# Designing a minibinder against Clostridium dihydroorotate dehydrogenase

The target was dihydroorotate dehydrogenase from Clostridium, possibly a single domain of it.

Target sequence: MSILVVGGDRLGNIEDKLREKGFNEIGHVTGRKKGDRKIKIHENTDLVLVLIDYIGHNMANIIKERSRRNNVEVMFCKRSWPSIRKNIEKYTTRIVNQ

Starting minibinder: SDEEVLKELDELMDDPAVVNFLYSVGPGPDTNSDFFKKLSVKEKVEYYLKELEKQKEEYKKQGKFDKEKEEIYKKAKKKLEELLKKLQ

The predicted pose of the binder on its target:
């Protein structure tokens, strides 16, 4: 599975934990640049995860619009592994039950 | 106390259902702005209540306000109203 994480400065241990959950392709965009319109959501992206405490309002809207056009699911959480894990588990449970 | 309410508000934002409800449709809350940071604790709770109502209406406009969304909305609203009462 492929995930794009938007926001935060560094993933740290989160990257390894995402790999353990089955995301073997992990992209990260920090969202530090205002109006960064160069963010590209690749067509093979399964999930976009937005870290709400490190992203600008305009960037969040850009991510939602581009994800919608590419038919990619978007989830939102705080930058903490407990919050990220809960979102990931909800996503993977839904995919298994499809 | 203000500190207790802020902690409970932060705990509410640990709930994936609540966070995704608030951010998935429309613009969502802008909690990283100077405007929000300058709000009192009471005003922050009121801001979240207002944003919760905006998201509910957006879900309705999109035909996505189902039973699951209604349950999330009611839970979040009840908690936010409880916090507001603590600040009287």

All structures and binding effects described here were computed, and none was measured.

## Trial 1: G28Y/N32Q

We began with G28Y/N32Q in a binder loop. Gly28 hydrogen-bonded through its backbone to the target's His57, while Asn32 bonded to the target backbone at Ile52 and Ile55 and lay against Asp53.

Predicted affinity was higher, and this design became the reference, our standard for comparison. Tyr28 settled against the target's Ile52, Ile55, His57, Ala60 and Phe76 and bonded to the Ile52 backbone, while Gln32 reached the target's Arg32. Covering that largely nonpolar patch probably helped, though the changes were not tested separately.

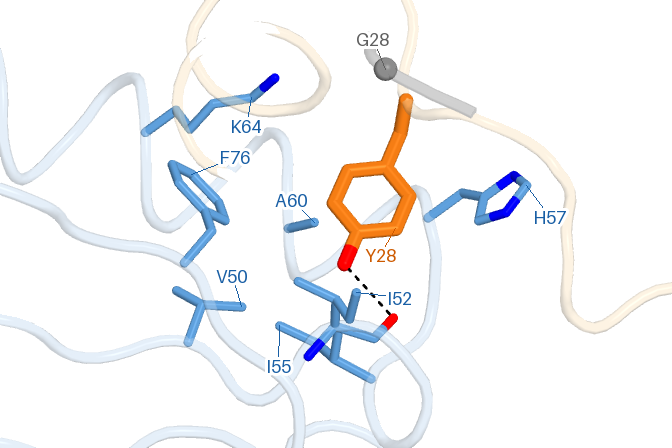
G28Y near the target's Ile52, His57 and Phe76, with the old residue gray, the new orange and the target blue. Dashes in these pictures mark polar contacts in a single prediction; only those that persist from model to model count as bonds in the text.

## Trial 2: E51M/K69L

E51M/K69L replaced charged residues in the binder's fourth and fifth helices, neither in steady contact with the target.

The pair was predicted to be helpful and joined the reference. Met51 and Leu69 also stayed clear of the target, so contacts did not explain the gain.

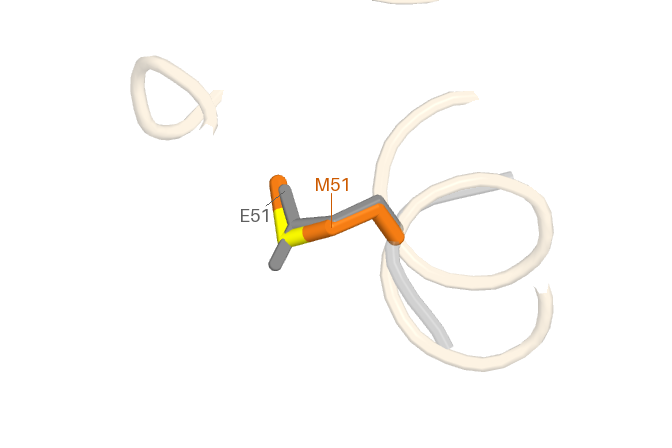
E51M, with no target residue close enough to draw.

## Trial 3: Y28F

Y28F removed the hydroxyl from the binder's Tyr28, which bonded to the target's Ile52 backbone and rested on His57 and Ala60.

This was predicted to destabilize the complex, so tyrosine stayed. Phe28 covered the patch well but made no hydrogen bond, suggesting that the hydroxyl added something the ring alone could not.

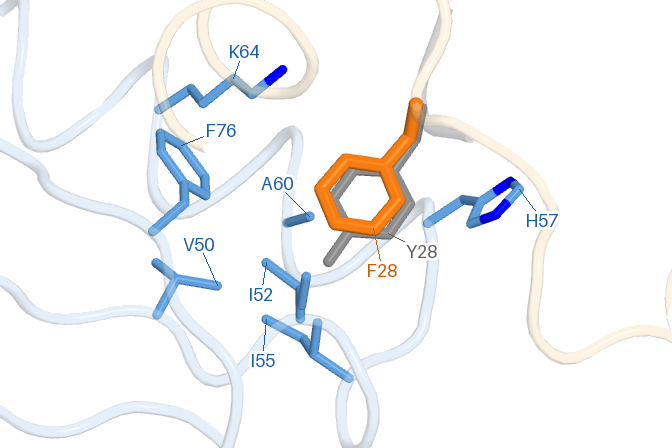
Y28F among the target's Ile52, Ile55, His57, Ala60 and Phe76.

## Trial 4: Y23F

Y23F made the same substitution in the binder's second helix. Tyr23 lay against the target's Ile52 and Phe76, its backbone bonded to Lys64.

Here predicted affinity was higher, and Phe23 entered the reference. It preserved those contacts, while the binder's Tyr28 moved its hydrogen bond to the target's Ile55 backbone and gained contact with Gly56. With no bond of its own to the target, the Tyr23 hydroxyl had perhaps been a burden on this greasy surface.

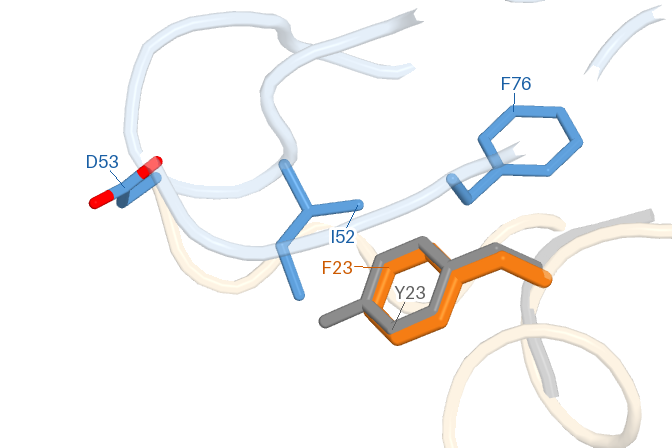
Y23F beside the target's Ile52, Asp53 and Phe76.

## Trial 5: D14A/F23I

Next came D14A/F23I. Asp14, in the binder's first helix, formed a salt bridge with the target's Lys78, and Phe23 covered Ile52 and Phe76.

The combination was predicted to be very harmful and was dropped. No reliable bound structure emerged. Losing either the charge or the flat ring could have been responsible.

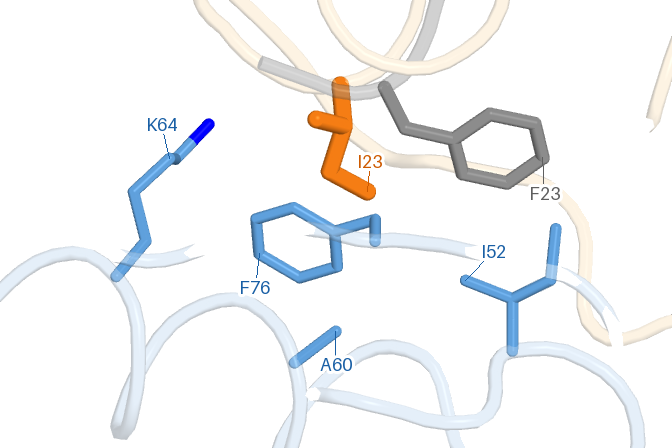
F23I with the target's Ile52, Ala60, Lys64 and Phe76.

## Trial 6: A17Y/F23V

A17Y/F23V altered the binder's second helix, where Ala17 grazed the target's Lys90 and Phe23 sat on Ile52 and Phe76.

Predicted affinity was far lower, and the reference stood. The binder could not be placed with confidence. Valine may have been too short to replace the ring, although Tyr17 could also have interfered.

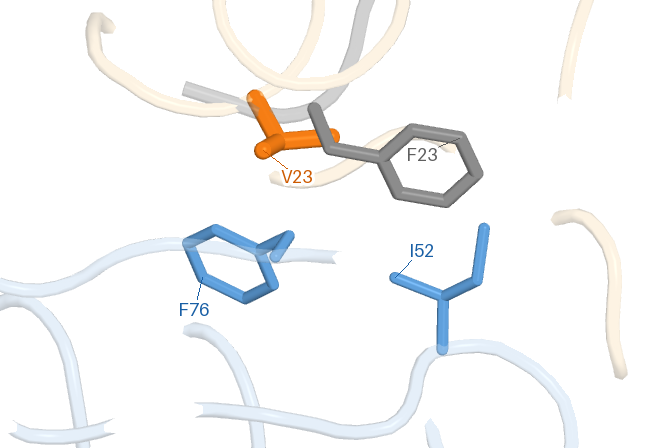
F23V near the target's Ile52 and Phe76.

## Trial 7: M13L

In the binder's first helix, M13L replaced a methionine that only brushed the target's Ile52 and Lys78.

The change was predicted to be harmless, but without a gain it was not kept. Leu13 leaned on Lys78, apparently an even trade between similar nonpolar side chains.

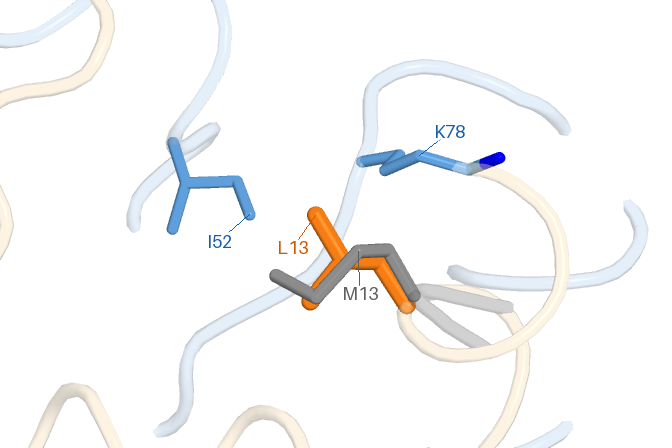
M13L next to the target's Ile52 and Lys78.

## Trial 8: Y28G/Q32N

Y28G/Q32N restored the binder's original loop. Tyr28 spanned the target's Ile55, Gly56, His57, Ala60 and Phe76, while Gln32 touched Asp53 and Tyr54.

The reversal was predicted to destabilize the complex greatly, and was rejected. Asn32 regained its original bonds, but Gly28 hardly reached the target, and the binder's Asp30 lost its hold on Gly56 and His57. The ring may therefore have supported the surrounding loop as well.

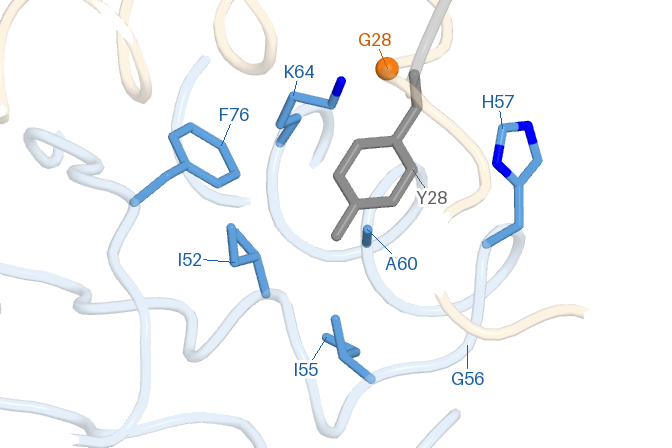
Y28G facing the target's Ile55, Gly56, His57, Ala60 and Phe76.

## Trial 9: D14E/F23D

D14E/F23D lengthened the binder's acidic partner for the target's Lys78 and replaced the ring lying on Ile52 and Phe76.

Predicted affinity was much lower, so neither change advanced. The modelled binding arrangement became uncertain. A plausible cause was Asp23, since a charge is costly to bury against nonpolar residues.

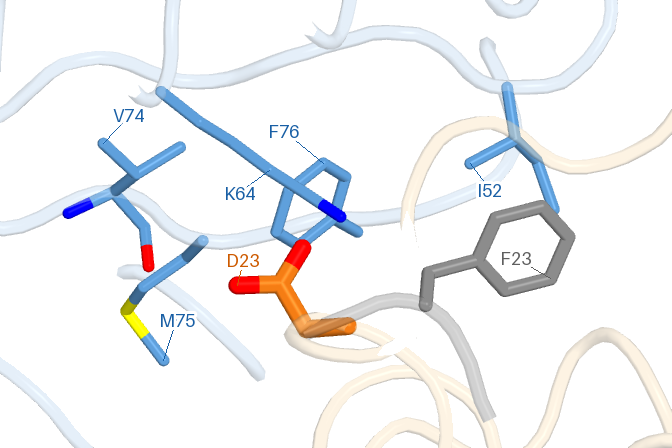
F23D laid onto the earlier design's pose, near the target's Ile52, Lys64 and Phe76.

## Trial 10: F35E

F35E changed a residue in the binder's third helix that had no lasting target contact.

Predicted affinity was essentially unchanged, and Phe35 remained. Glu35 made no steady contact either, which probably explained the tolerance.

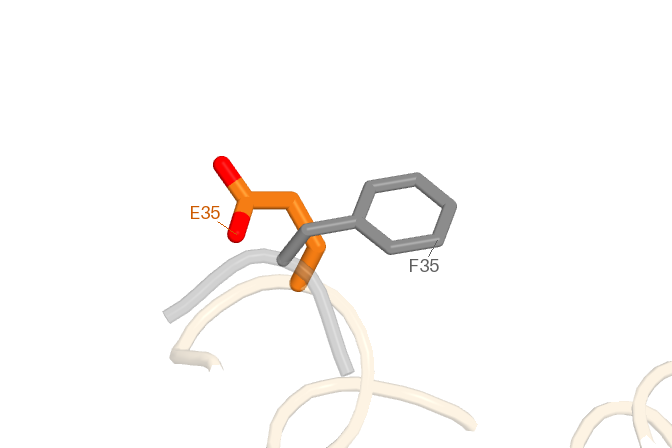
F35E, with no target residue within drawing distance.

## Trial 11: D14E/K64L

D14E/K64L changed Asp14, the partner of the target's Lys78, and the binder's own Lys64, a loop residue without steady target contact.

Together they were predicted to be harmless, and the reference stayed. Glu14 traded the salt bridge for hydrogen bonds to the target's Ser80 and Ser83, while Leu64 remained uninvolved. This tolerance pointed to Asp23 as the problem in trial 9.

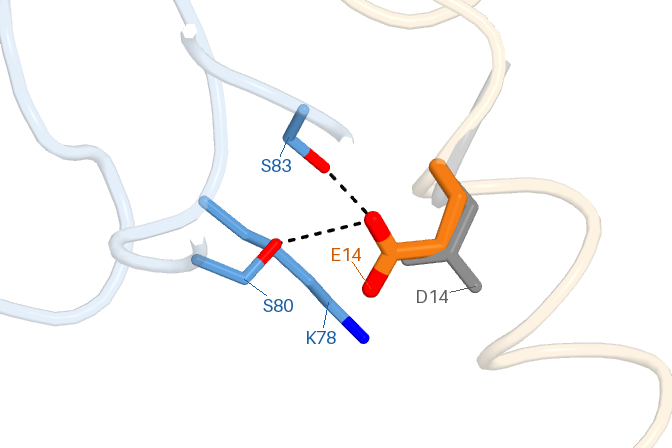
D14E with the target's Lys78, Ser80 and Ser83.

## Trial 12: F23Q

F23Q, on its own, replaced the binder's ring on the target's Ile52 and Phe76 with a flexible amide.

It was predicted to be severely harmful and was discarded. No trustworthy complex was obtained. This time the loss belonged to position 23 alone, presumably because polar glutamine could not reproduce the ring's nonpolar packing.

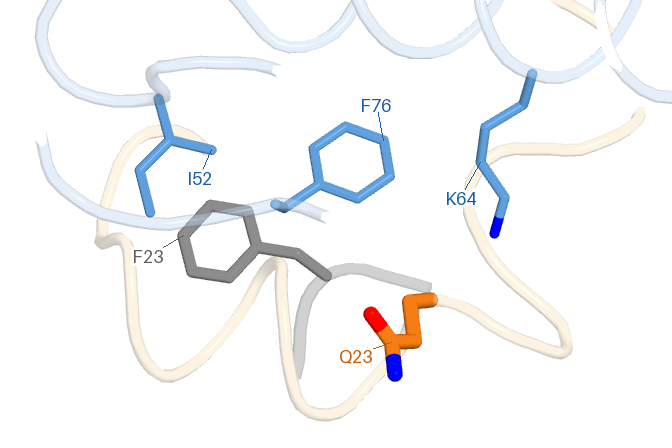
F23Q near the target's Ile52, Lys64 and Phe76.

## Trial 13: F23S/D30Y

F23S/D30Y changed Phe23, over the target's Ile52 and Phe76, and the binder's loop residue Asp30, which touched Gly56 and hydrogen-bonded to His57.

Predicted affinity fell far below that of the reference, which was retained. The binder's position was again unresolved. A small polar residue at 23 might have been enough to cause this, so Tyr30 could not be judged.

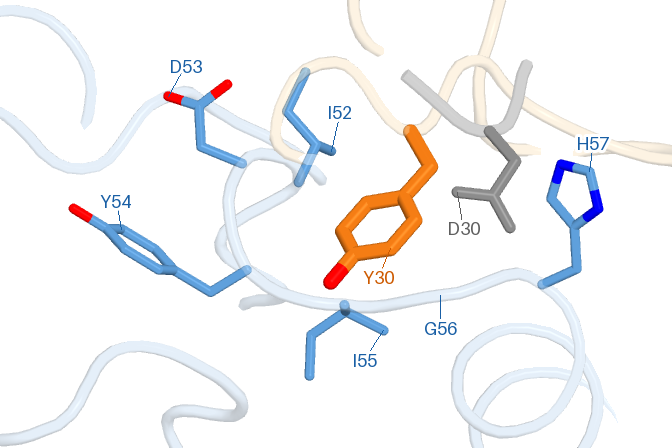
D30Y beside the target's loop from Ile52 to His57.

## Trial 14: D10S/A17Q

Then came D10S/A17Q. Asp10, in the binder's first helix, held the target's Lys78 by a salt bridge and a backbone hydrogen bond, while Ala17 skimmed Lys90.

The pair was predicted to be neutral and was left behind. Ser10 kept the backbone bond and hydrogen-bonded to Lys78 through its hydroxyl, perhaps compensating for the charge. Gln17 remained at the fringe.

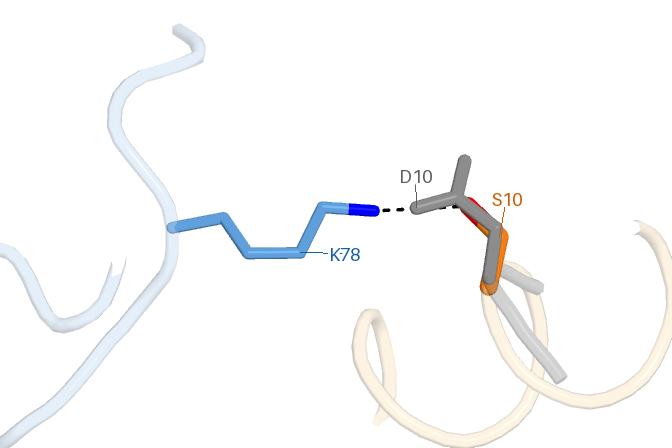
D10S next to the target's Lys78.

## Trial 15: D14S

D14S removed the charge with which the binder's Asp14 engaged the target's Lys78.

Predicted affinity was about the same, and aspartate stayed. Ser14 hydrogen-bonded to Lys78 and, through its backbone, to Ser83. The salt bridge thus seemed replaceable, casting suspicion on Ile23 in trial 5.

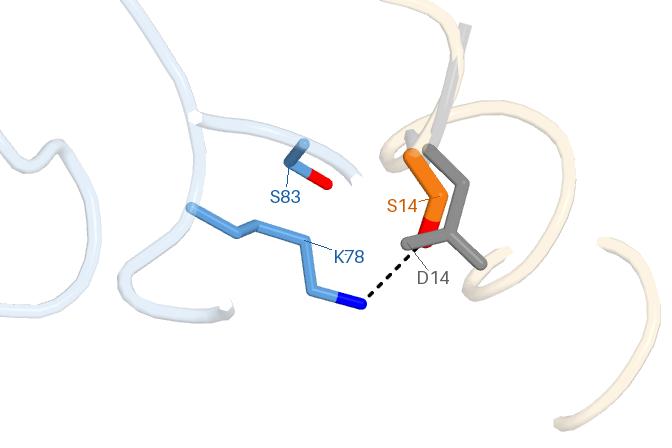
D14S with the target's Lys78 and Ser83.

## Trial 16: S24Y/Y28W

S24Y/Y28W enlarged Ser24, which lightly touched the target's Lys64 and Phe76 from the binder's second helix, and Tyr28, which covered the His57 patch and bonded to the Ile55 backbone.

The changes were predicted to destabilize the complex strongly and were not adopted. Both new rings reached Phe76, but Trp28 made no hydrogen bond. The binder's Asp30 lost contact with Gly56 and the His57 backbone, and Asp10 lost its salt bridge. The added bulk may have shifted the binder, though neither change could be blamed individually.

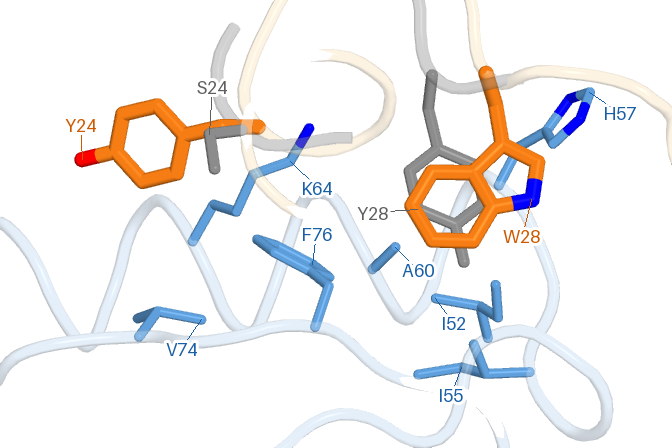
S24Y/Y28W near the target's Ile52, His57, Lys64 and Phe76.

## The final design and what the target favored

The best design came from trial 4 and carried Y23F/G28Y/N32Q/E51M/K69L. Its predicted affinity was far higher than at the start, and its interface was modelled with confidence.

Final sequence: SDEEVLKELDELMDDPAVVNFLFSVGPYPDTQSDFFKKLSVKEKVEYYLKMLEKQKEEYKKQGKFDKELEEIYKKAKKKLEELLKKLQ

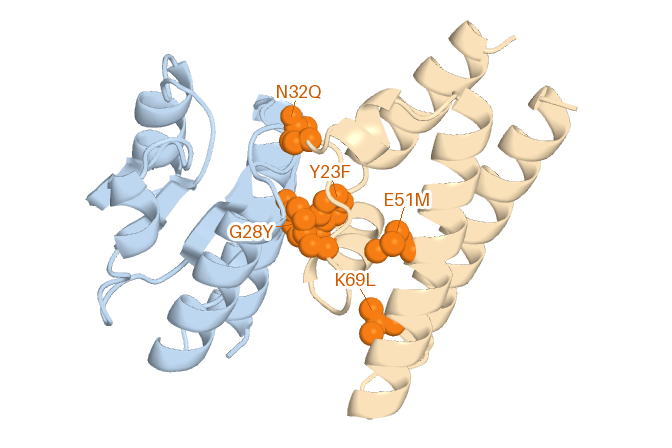
The final complex, with the target pale blue, the binder pale orange and side chains differing from the start as orange spheres.

The predictions favored aromatic cover for the target's nonpolar surface around Ile52 and Phe76. Binder position 23 did best with phenylalanine. Position 28 did best with tyrosine, whose ring packed while its hydroxyl reached the target backbone. Around them, the binder's Val19 and Asn20 engaged Phe76, Asp30 bonded to His57, and Gln32 met Asp53 and Tyr54, though their individual contributions were untested. Near the target's Lys78, positions 10 and 14 each accepted either an acid or serine.

The predictions argued against a polar or smaller aliphatic residue at 23, against losing the hydroxyl or ring at 28, and against enlarging 24 and 28 together.